Editing a nanobody against a proteic killer suppression protein

The surface this nanobody covered was a patch of beta strands and neighbouring loops on a proteic killer suppression protein from Bacteroidota. It offered aromatic and aliphatic side chains, with acidic ones close by.

Target sequence: MNIEFENAALEELYTNGATQDHQYKRLPKDIIKRYIKVVNYIKGVRRLEDLFLIKSLHYEKKKGDLNGVDAVWINDQYRLFFYSSPDETGIIVNALLFEISKHYE

Starting nanobody: QVQLVESGGGMVQPGGSLRLSCAASGFTFRFYRMAWVRRAPGKGPEWVSTINQNGSKTYYADSVKGRFTISRDNAKNTLYLQMNSLKPEDTALYYCARVGPPGRYYNVAQFDYWGQGTQVTVSS

The predicted pose of the binder on its target:
Amino acid sequence: MNIEFENAALEELYTNGATQDHQYKRLPKDIIKRYIKVVNYIKGVRRLEDLFLIKSLHYEKKKGDLNGVDAVWINDQYRLFFYSSPDETGIIVNALLFEISKHYE
Amino acid sequence: QVQLVESGGGMVQPGGSLRLSCAASGFTFRFYRMAWVRRAPGKGPEWVSTINQNGSKTYYADSVKGRFTISRDNAKNTLYLQMNSLKPEDTALYYCARVGPPGRYYNVAQFDYWGQGTQVTVSS
């Protein structure tokens, strides 16, 4: 899929393994490594539905208060949230990453 | 229930300043882009400004660039619009709006919830 970053902090975590952004500067190194791996899994699939084949991601499309939000696991405590959208062909191929946060918020 | 409640409108002279607030409840505020939209008397809605989820990216209509500043406080579930150098043409009912998730068509902006609006009047 095509990856976009909603903010610079998520991009810096992916490209540099660190960020100075207050929201994420204290993320454990093992969470950052897993985040990078998770982003590479998303990047490696052809379309959104293929994420269901990667069982370790626990991909779901959220409902209720988070309707329209996509989520994958980084681990059992941390989630990566994104929006998905189609290209001109109508196939959902774009992922806009917007937050890493703990599951039990 | 999604609720958006605007405040901070009023009367001000040309060149003056106002700060609008929008209190959000009933949804995970930090997960949504937010916008300000205004409606001048006898006109349809006009987009003013949009802010992304963590506040790091902001967008403005050409008519307000350099004068208006959108911001948000995700800890307080509040959206702001700082309006400086106000002009009579800024007179409008100002709405807080939630930007819905991207639709099935990648270039269509959609506002899925709106507040009641707060009146801004700029006159001598």

All structures and binding outcomes here were computational estimates, and none was measured. Residues are numbered sequentially along each chain, not by an antibody scheme.

In the starting model, the nanobody's first binding loop, CDR1, set Phe31 among the target's Leu66, Val69, Phe81, Phe98 and Glu99. CDR2 lay along the target loop carrying Glu6 and Asn7, while CDR3 reached target Tyr83, Asp87 and Glu88. Each mutant was made from the best design so far, called the baseline, and compared with it.

With asparagine 54 changed to aspartate in CDR2, the predicted interface became far weaker. Asn54 had rested against target Asn7, and the mutant could not be placed on the target with confidence. Aspartate has nearly the same shape but carries a negative charge, which may have been unwelcome near target Glu6. Asn54 stayed.

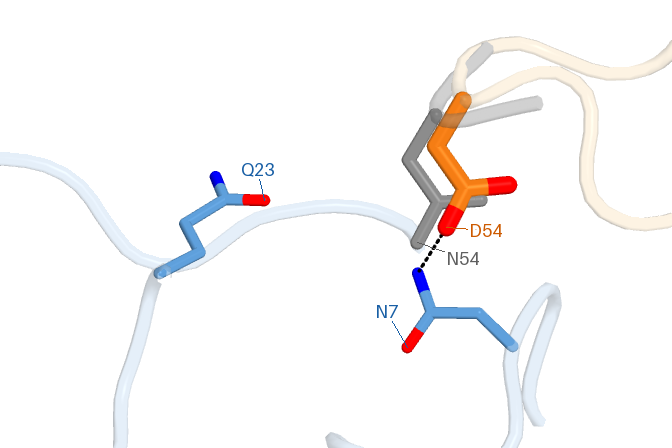
Asparagine 54 to aspartate is shown near target Asn7 and Gln23, with the old side chain gray, the new one orange and target residues blue. Each close-up shows one of several predicted models, with close polar atoms joined by dashes; the discussion ignores those that don't recur across predictions.

After the edit of arginine 30 to glycine in CDR1, the predicted affinity was much lower. Arg30 had leaned on target Glu99 and formed salt bridges, pairings of opposite charges, with both it and Glu105. No reliable binding arrangement emerged for the mutant. Glycine removes the charged side chain and loosens the backbone, and either could have hurt. The edit was dropped.

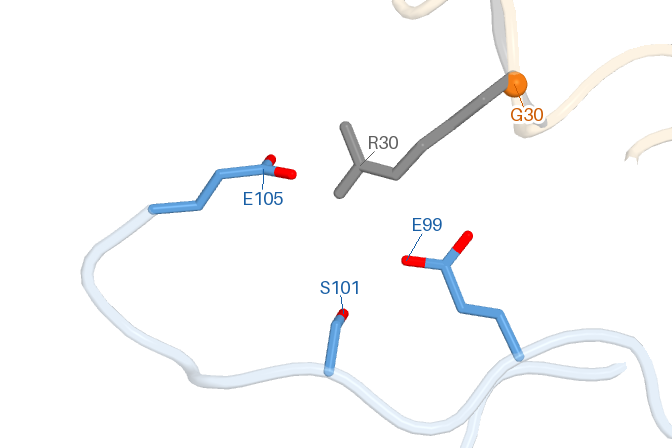
Arginine 30 to glycine is overlaid on the earlier design's pose, beside target Glu99, Ser101 and Glu105.

As for tyrosine 32 to leucine in CDR1, this mutant was expected to bind more loosely. Tyr32 had made a hydrogen bond to the backbone of target Asp65, whereas Leu32 only grazed target Tyr83. Leucine is shorter and has no hydroxyl, so losing that bond was a plausible cause. The baseline kept its tyrosine.

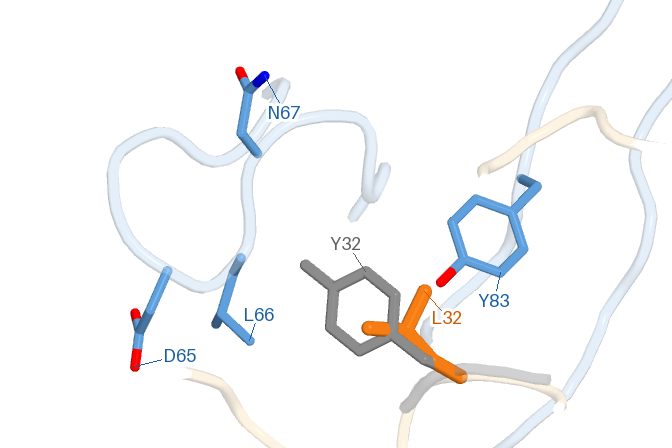
Tyrosine 32 to leucine appears with target Asp65, Leu66, Asn67 and Tyr83.

Under the paired edits threonine 28 to tryptophan in CDR1 and glutamine 53 to arginine in CDR2, the modelled interface became much weaker. Thr28 had sat against target Leu66, and Gln53 against target Glu6 and Phe98. Both replacements are larger and might have crowded the interface, but the mutant's placement was uncertain and the blame could not be divided. Neither was kept.

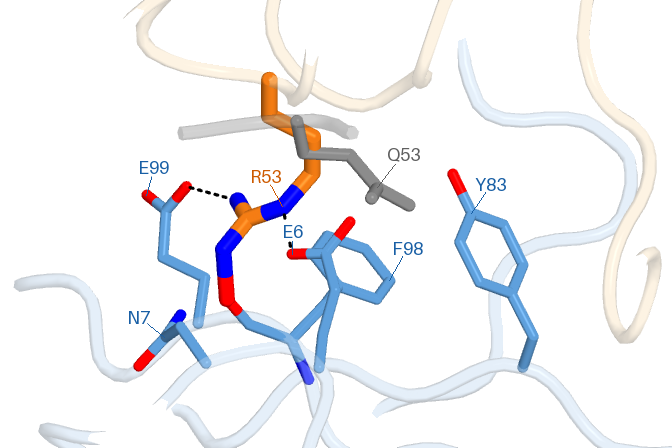
Glutamine 53 to arginine is drawn with target Glu6, Asn7, Tyr83, Phe98 and Glu99.

After proline 102 to glycine in CDR3, the computed affinity was much higher. Pro102 had pressed on target Tyr83, while Gly102 only brushed Tyr83, Ser84 and Ser85. The gains lay in CDR1: Thr28 formed a backbone-to-backbone hydrogen bond with target Asp65, and Tyr32 both lay against target Leu66 and hydrogen-bonded to its backbone. Binder Arg33, meanwhile, lost its salt bridge to target Glu6. Exchanging a rigid residue for a small, flexible one may have let the whole nanobody settle better. This mutant became the baseline.

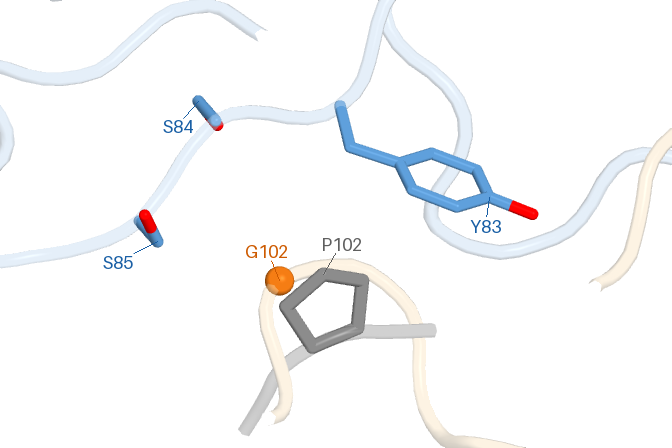
Proline 102 to glycine is shown beside target Tyr83, Ser84 and Ser85.

With proline 101 changed to leucine, next door in CDR3, the nanobody was predicted to bind far more loosely. Pro101 had fitted against target Gly68 and Tyr83, and the mutant had no dependable pose. The compact ring may have suited that space or held the loop in shape, so neighbouring prolines need not play the same role. Pro101 stayed.

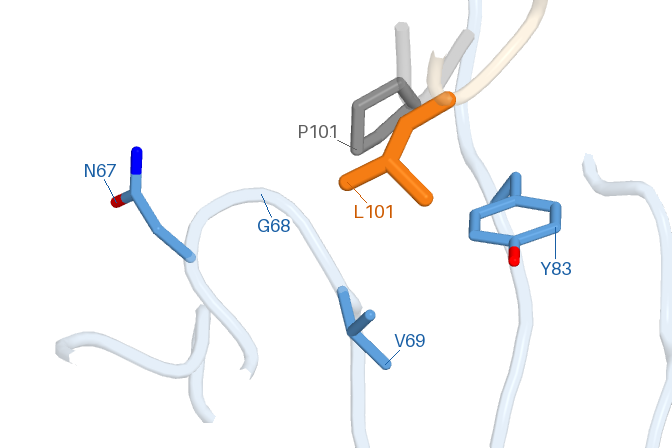
Proline 101 to leucine appears with target Asn67, Gly68, Val69 and Tyr83.

Under threonine 28 to alanine in CDR1 together with asparagine 107 to aspartate in CDR3, the predicted interface became stronger. Ala28 kept the backbone hydrogen bond to target Asp65 and the contact with Leu66, and also nestled against target Asp65 and Tyr104. Elsewhere, binder Phe31 reached target Tyr104, and binder Asn54 gained a hydrogen bond to target Gln23. Position 107 had no lasting contact before or after. The smaller alanine may have let CDR1 approach more closely, but an indirect effect of Asp107 could not be excluded. Both edits joined Gly102 in the baseline.

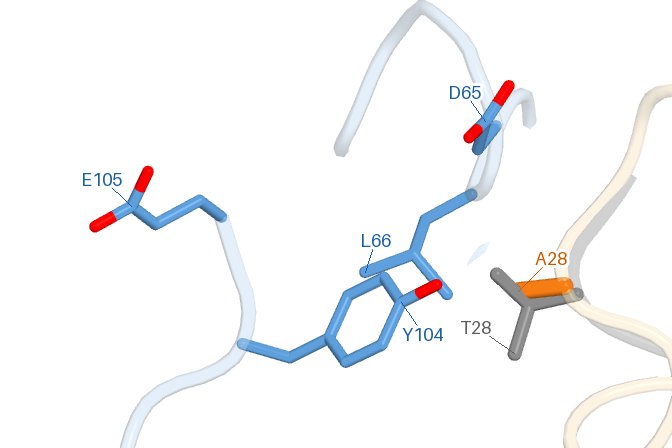
Threonine 28 to alanine is drawn with target Asp65, Leu66, Tyr104 and Glu105.

After arginine 30 to leucine and arginine 33 to lysine, both in CDR1, the expected affinity was far lower. In this baseline Arg30 formed a salt bridge with target Glu99, and Arg33 lay against target Tyr83. Leucine cannot pair with a charge, and lysine lacks the flat end group that suits arginine to aromatic rings. Either loss could have mattered, and the mutant's model was too uncertain to show new contacts. Both arginines stayed.

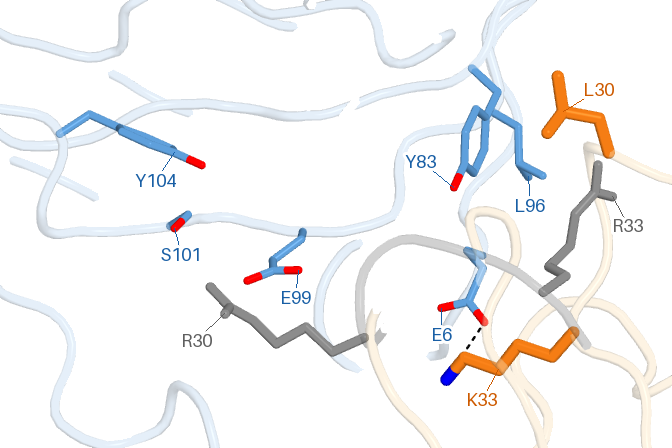
Arginine 30 to leucine and arginine 33 to lysine are shown with target Glu6, Tyr83, Leu96, Glu99, Ser101 and Tyr104.

The mutant combining arginine 30 to glycine with phenylalanine 31 to leucine was predicted to bind much more loosely. Binder Phe31 had been surrounded by target Leu66, Phe81, Phe98, Glu99 and Tyr104, with its backbone hydrogen-bonded to target Tyr83. No convincing complex formed in the prediction. Because Gly30 alone had already done badly in the starting design, this result said little about Leu31 itself. The baseline was unchanged.

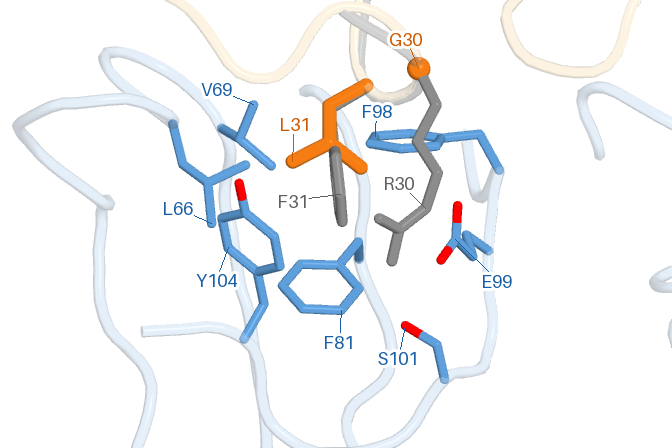
Arginine 30 to glycine and phenylalanine 31 to leucine are overlaid on the earlier pose, near target Leu66, Phe81, Phe98, Glu99 and Tyr104.

Under arginine 33 to serine, the computed interface became far weaker. Where Arg33 had lain against target Tyr83, Ser33 only skimmed it and target Glu6. Binder Gln53 also lost its hydrogen bond and packing with Tyr83. The long arginine may therefore have both covered that ring and helped position its CDR2 neighbour. Serine was not adopted.

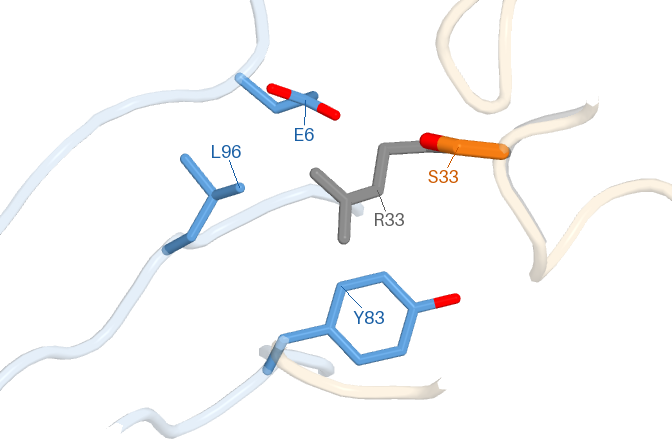
Arginine 33 to serine appears beside target Glu6, Tyr83 and Leu96.

After glycine 26 to lysine and phenylalanine 31 to histidine in CDR1, the modelled affinity was much lower. Gly26 had made only glancing contact with target Asp65, while Phe31 had filled the largely hydrophobic pocket. The mutant could not be positioned reliably. Histidine's more polar ring may have suited the pocket poorly, or lysine may have strained a turn that needed glycine. Both edits were discarded.

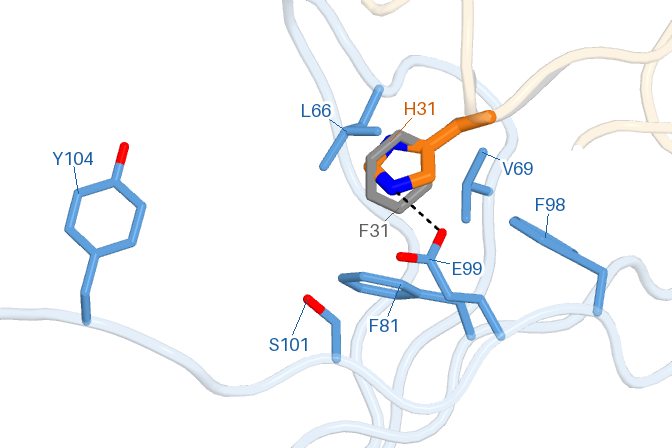
Phenylalanine 31 to histidine is shown among target Leu66, Val69, Phe81, Phe98, Glu99, Ser101 and Tyr104.

As for asparagine 52 to arginine in CDR2, the mutant was expected to hold the target far more loosely. Asn52 had sat against target Glu6 and hydrogen-bonded to its backbone. A positive charge might seem attractive beside a glutamate, but arginine was probably too long to reproduce that close backbone contact. No trustworthy pose was available to check this, and Asn52 stayed.

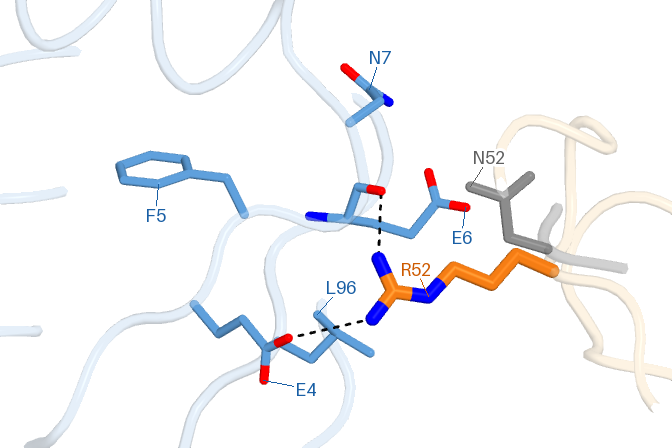
Asparagine 52 to arginine is drawn with target Glu4, Phe5, Glu6, Asn7 and Leu96.

Under asparagine 52 to tyrosine, the predicted interface became much weaker. Tyr52 lay against target Glu6 and Leu96 but lacked the asparagine's hydrogen bond. Binder Gln53 and Asn54 lost their bonds to target Tyr83 and Gln23, respectively, and bonded through their backbones to Glu6 instead. Binder Tyr32 gained a bond to the backbone of target Asp65. The bulky ring seemed to have rearranged CDR2, with the new contacts failing to repay the old. The baseline stood.

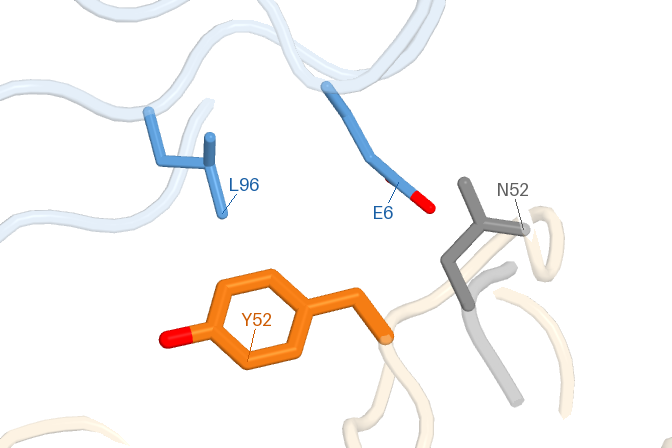
Asparagine 52 to tyrosine appears next to target Glu6 and Leu96.

After phenylalanine 31 to tyrosine, the computed affinity was lower. Tyr31 retained the contacts with target Leu66, Phe81 and Phe98 and the backbone hydrogen bond to target Tyr83, but no longer pressed against target Glu99 or Tyr104. The only chemical difference is a hydroxyl, which suggested that the pocket had little room or no partner for it. Phenylalanine was retained.

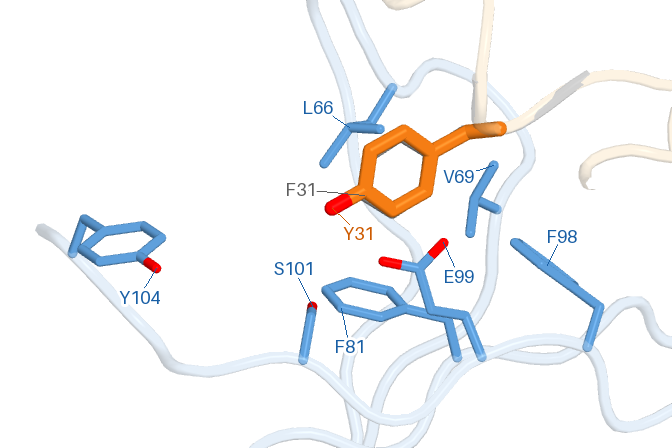
Phenylalanine 31 to tyrosine is drawn among target Leu66, Val69, Phe81, Phe98, Glu99, Ser101 and Tyr104.

With proline 101 changed to methionine, the nanobody was modelled as binding far more loosely. Proline's fit against target Gly68 and Tyr83 gave way to an uncertain placement. Flexible methionine thus fared poorly, as branched leucine had, suggesting that hydrophobicity could not replace proline's compact shape or backbone restraint. The edit was set aside.

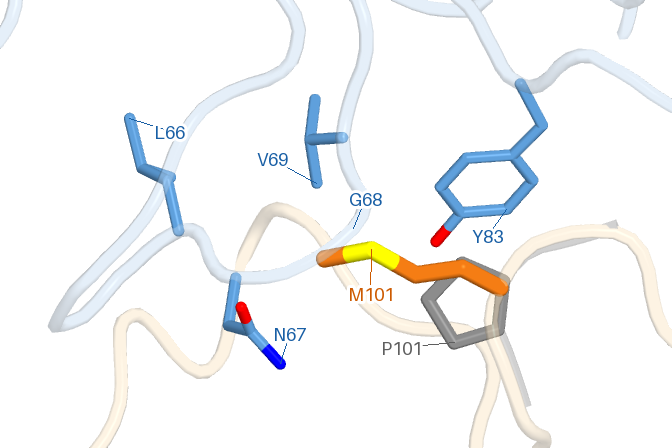
Proline 101 to methionine is overlaid on the earlier pose, with target Leu66, Asn67, Gly68, Val69 and Tyr83.

Under phenylalanine 31 to aspartate, the expected interface became far weaker. The edit removed the ring that had sat among target Leu66, Phe81 and Phe98, and no credible arrangement replaced it. Burying a negative charge there, close to target Glu99, would probably have been costly. Phe31 stayed.

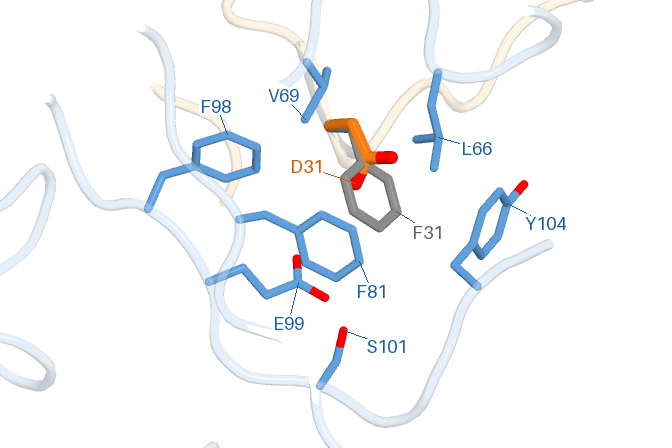
Phenylalanine 31 to aspartate is overlaid on the earlier pose, near target Leu66, Phe81, Phe98, Glu99 and Tyr104.

The best design overall carried threonine 28 to alanine, proline 102 to glycine and asparagine 107 to aspartate. It was predicted to bind far better than the starting nanobody, and its interface was modelled with confidence.

Final nanobody: QVQLVESGGGMVQPGGSLRLSCAASGFAFRFYRMAWVRRAPGKGPEWVSTINQNGSKTYYADSVKGRFTISRDNAKNTLYLQMNSLKPEDTALYYCARVGPGGRYYDVAQFDYWGQGTQVTVSS

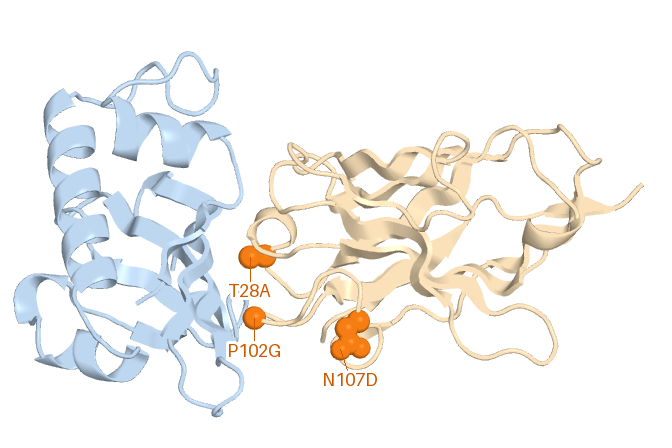
The final complex is shown with the target pale blue, the binder pale orange and the side chains that differ from the start as orange spheres.

For this target, the predictions favored a binder anchored through CDR1. Phe31 filled the pocket around target Leu66, Phe81 and Phe98, Arg30 supplied a positive charge for target Glu99, Tyr32 hydrogen-bonded to the target backbone at Leu66 and Asn67, and Arg33 laid a long side chain against target Tyr83. In CDR2 they favored neutral amides: Asn52 for the backbone of target Glu6, Asn54 for target Gln23, and Gln53, which was never edited alone, for target Tyr83. In CDR3 they favored Pro101 against target Gly68 and Tyr83, followed by a flexible Gly102. Ala28 and Asp107 were supported only as a pair.

The predictions argued against adding a hydroxyl or a negative charge at binder position 31, cutting back the arginines at 30 and 33, and putting leucine at 32, aspartate at 54 or larger side chains at 52 and 101. The large predicted gain came from a residue that ended up scarcely touching the target, so an edit is best judged by what happens across the whole interface.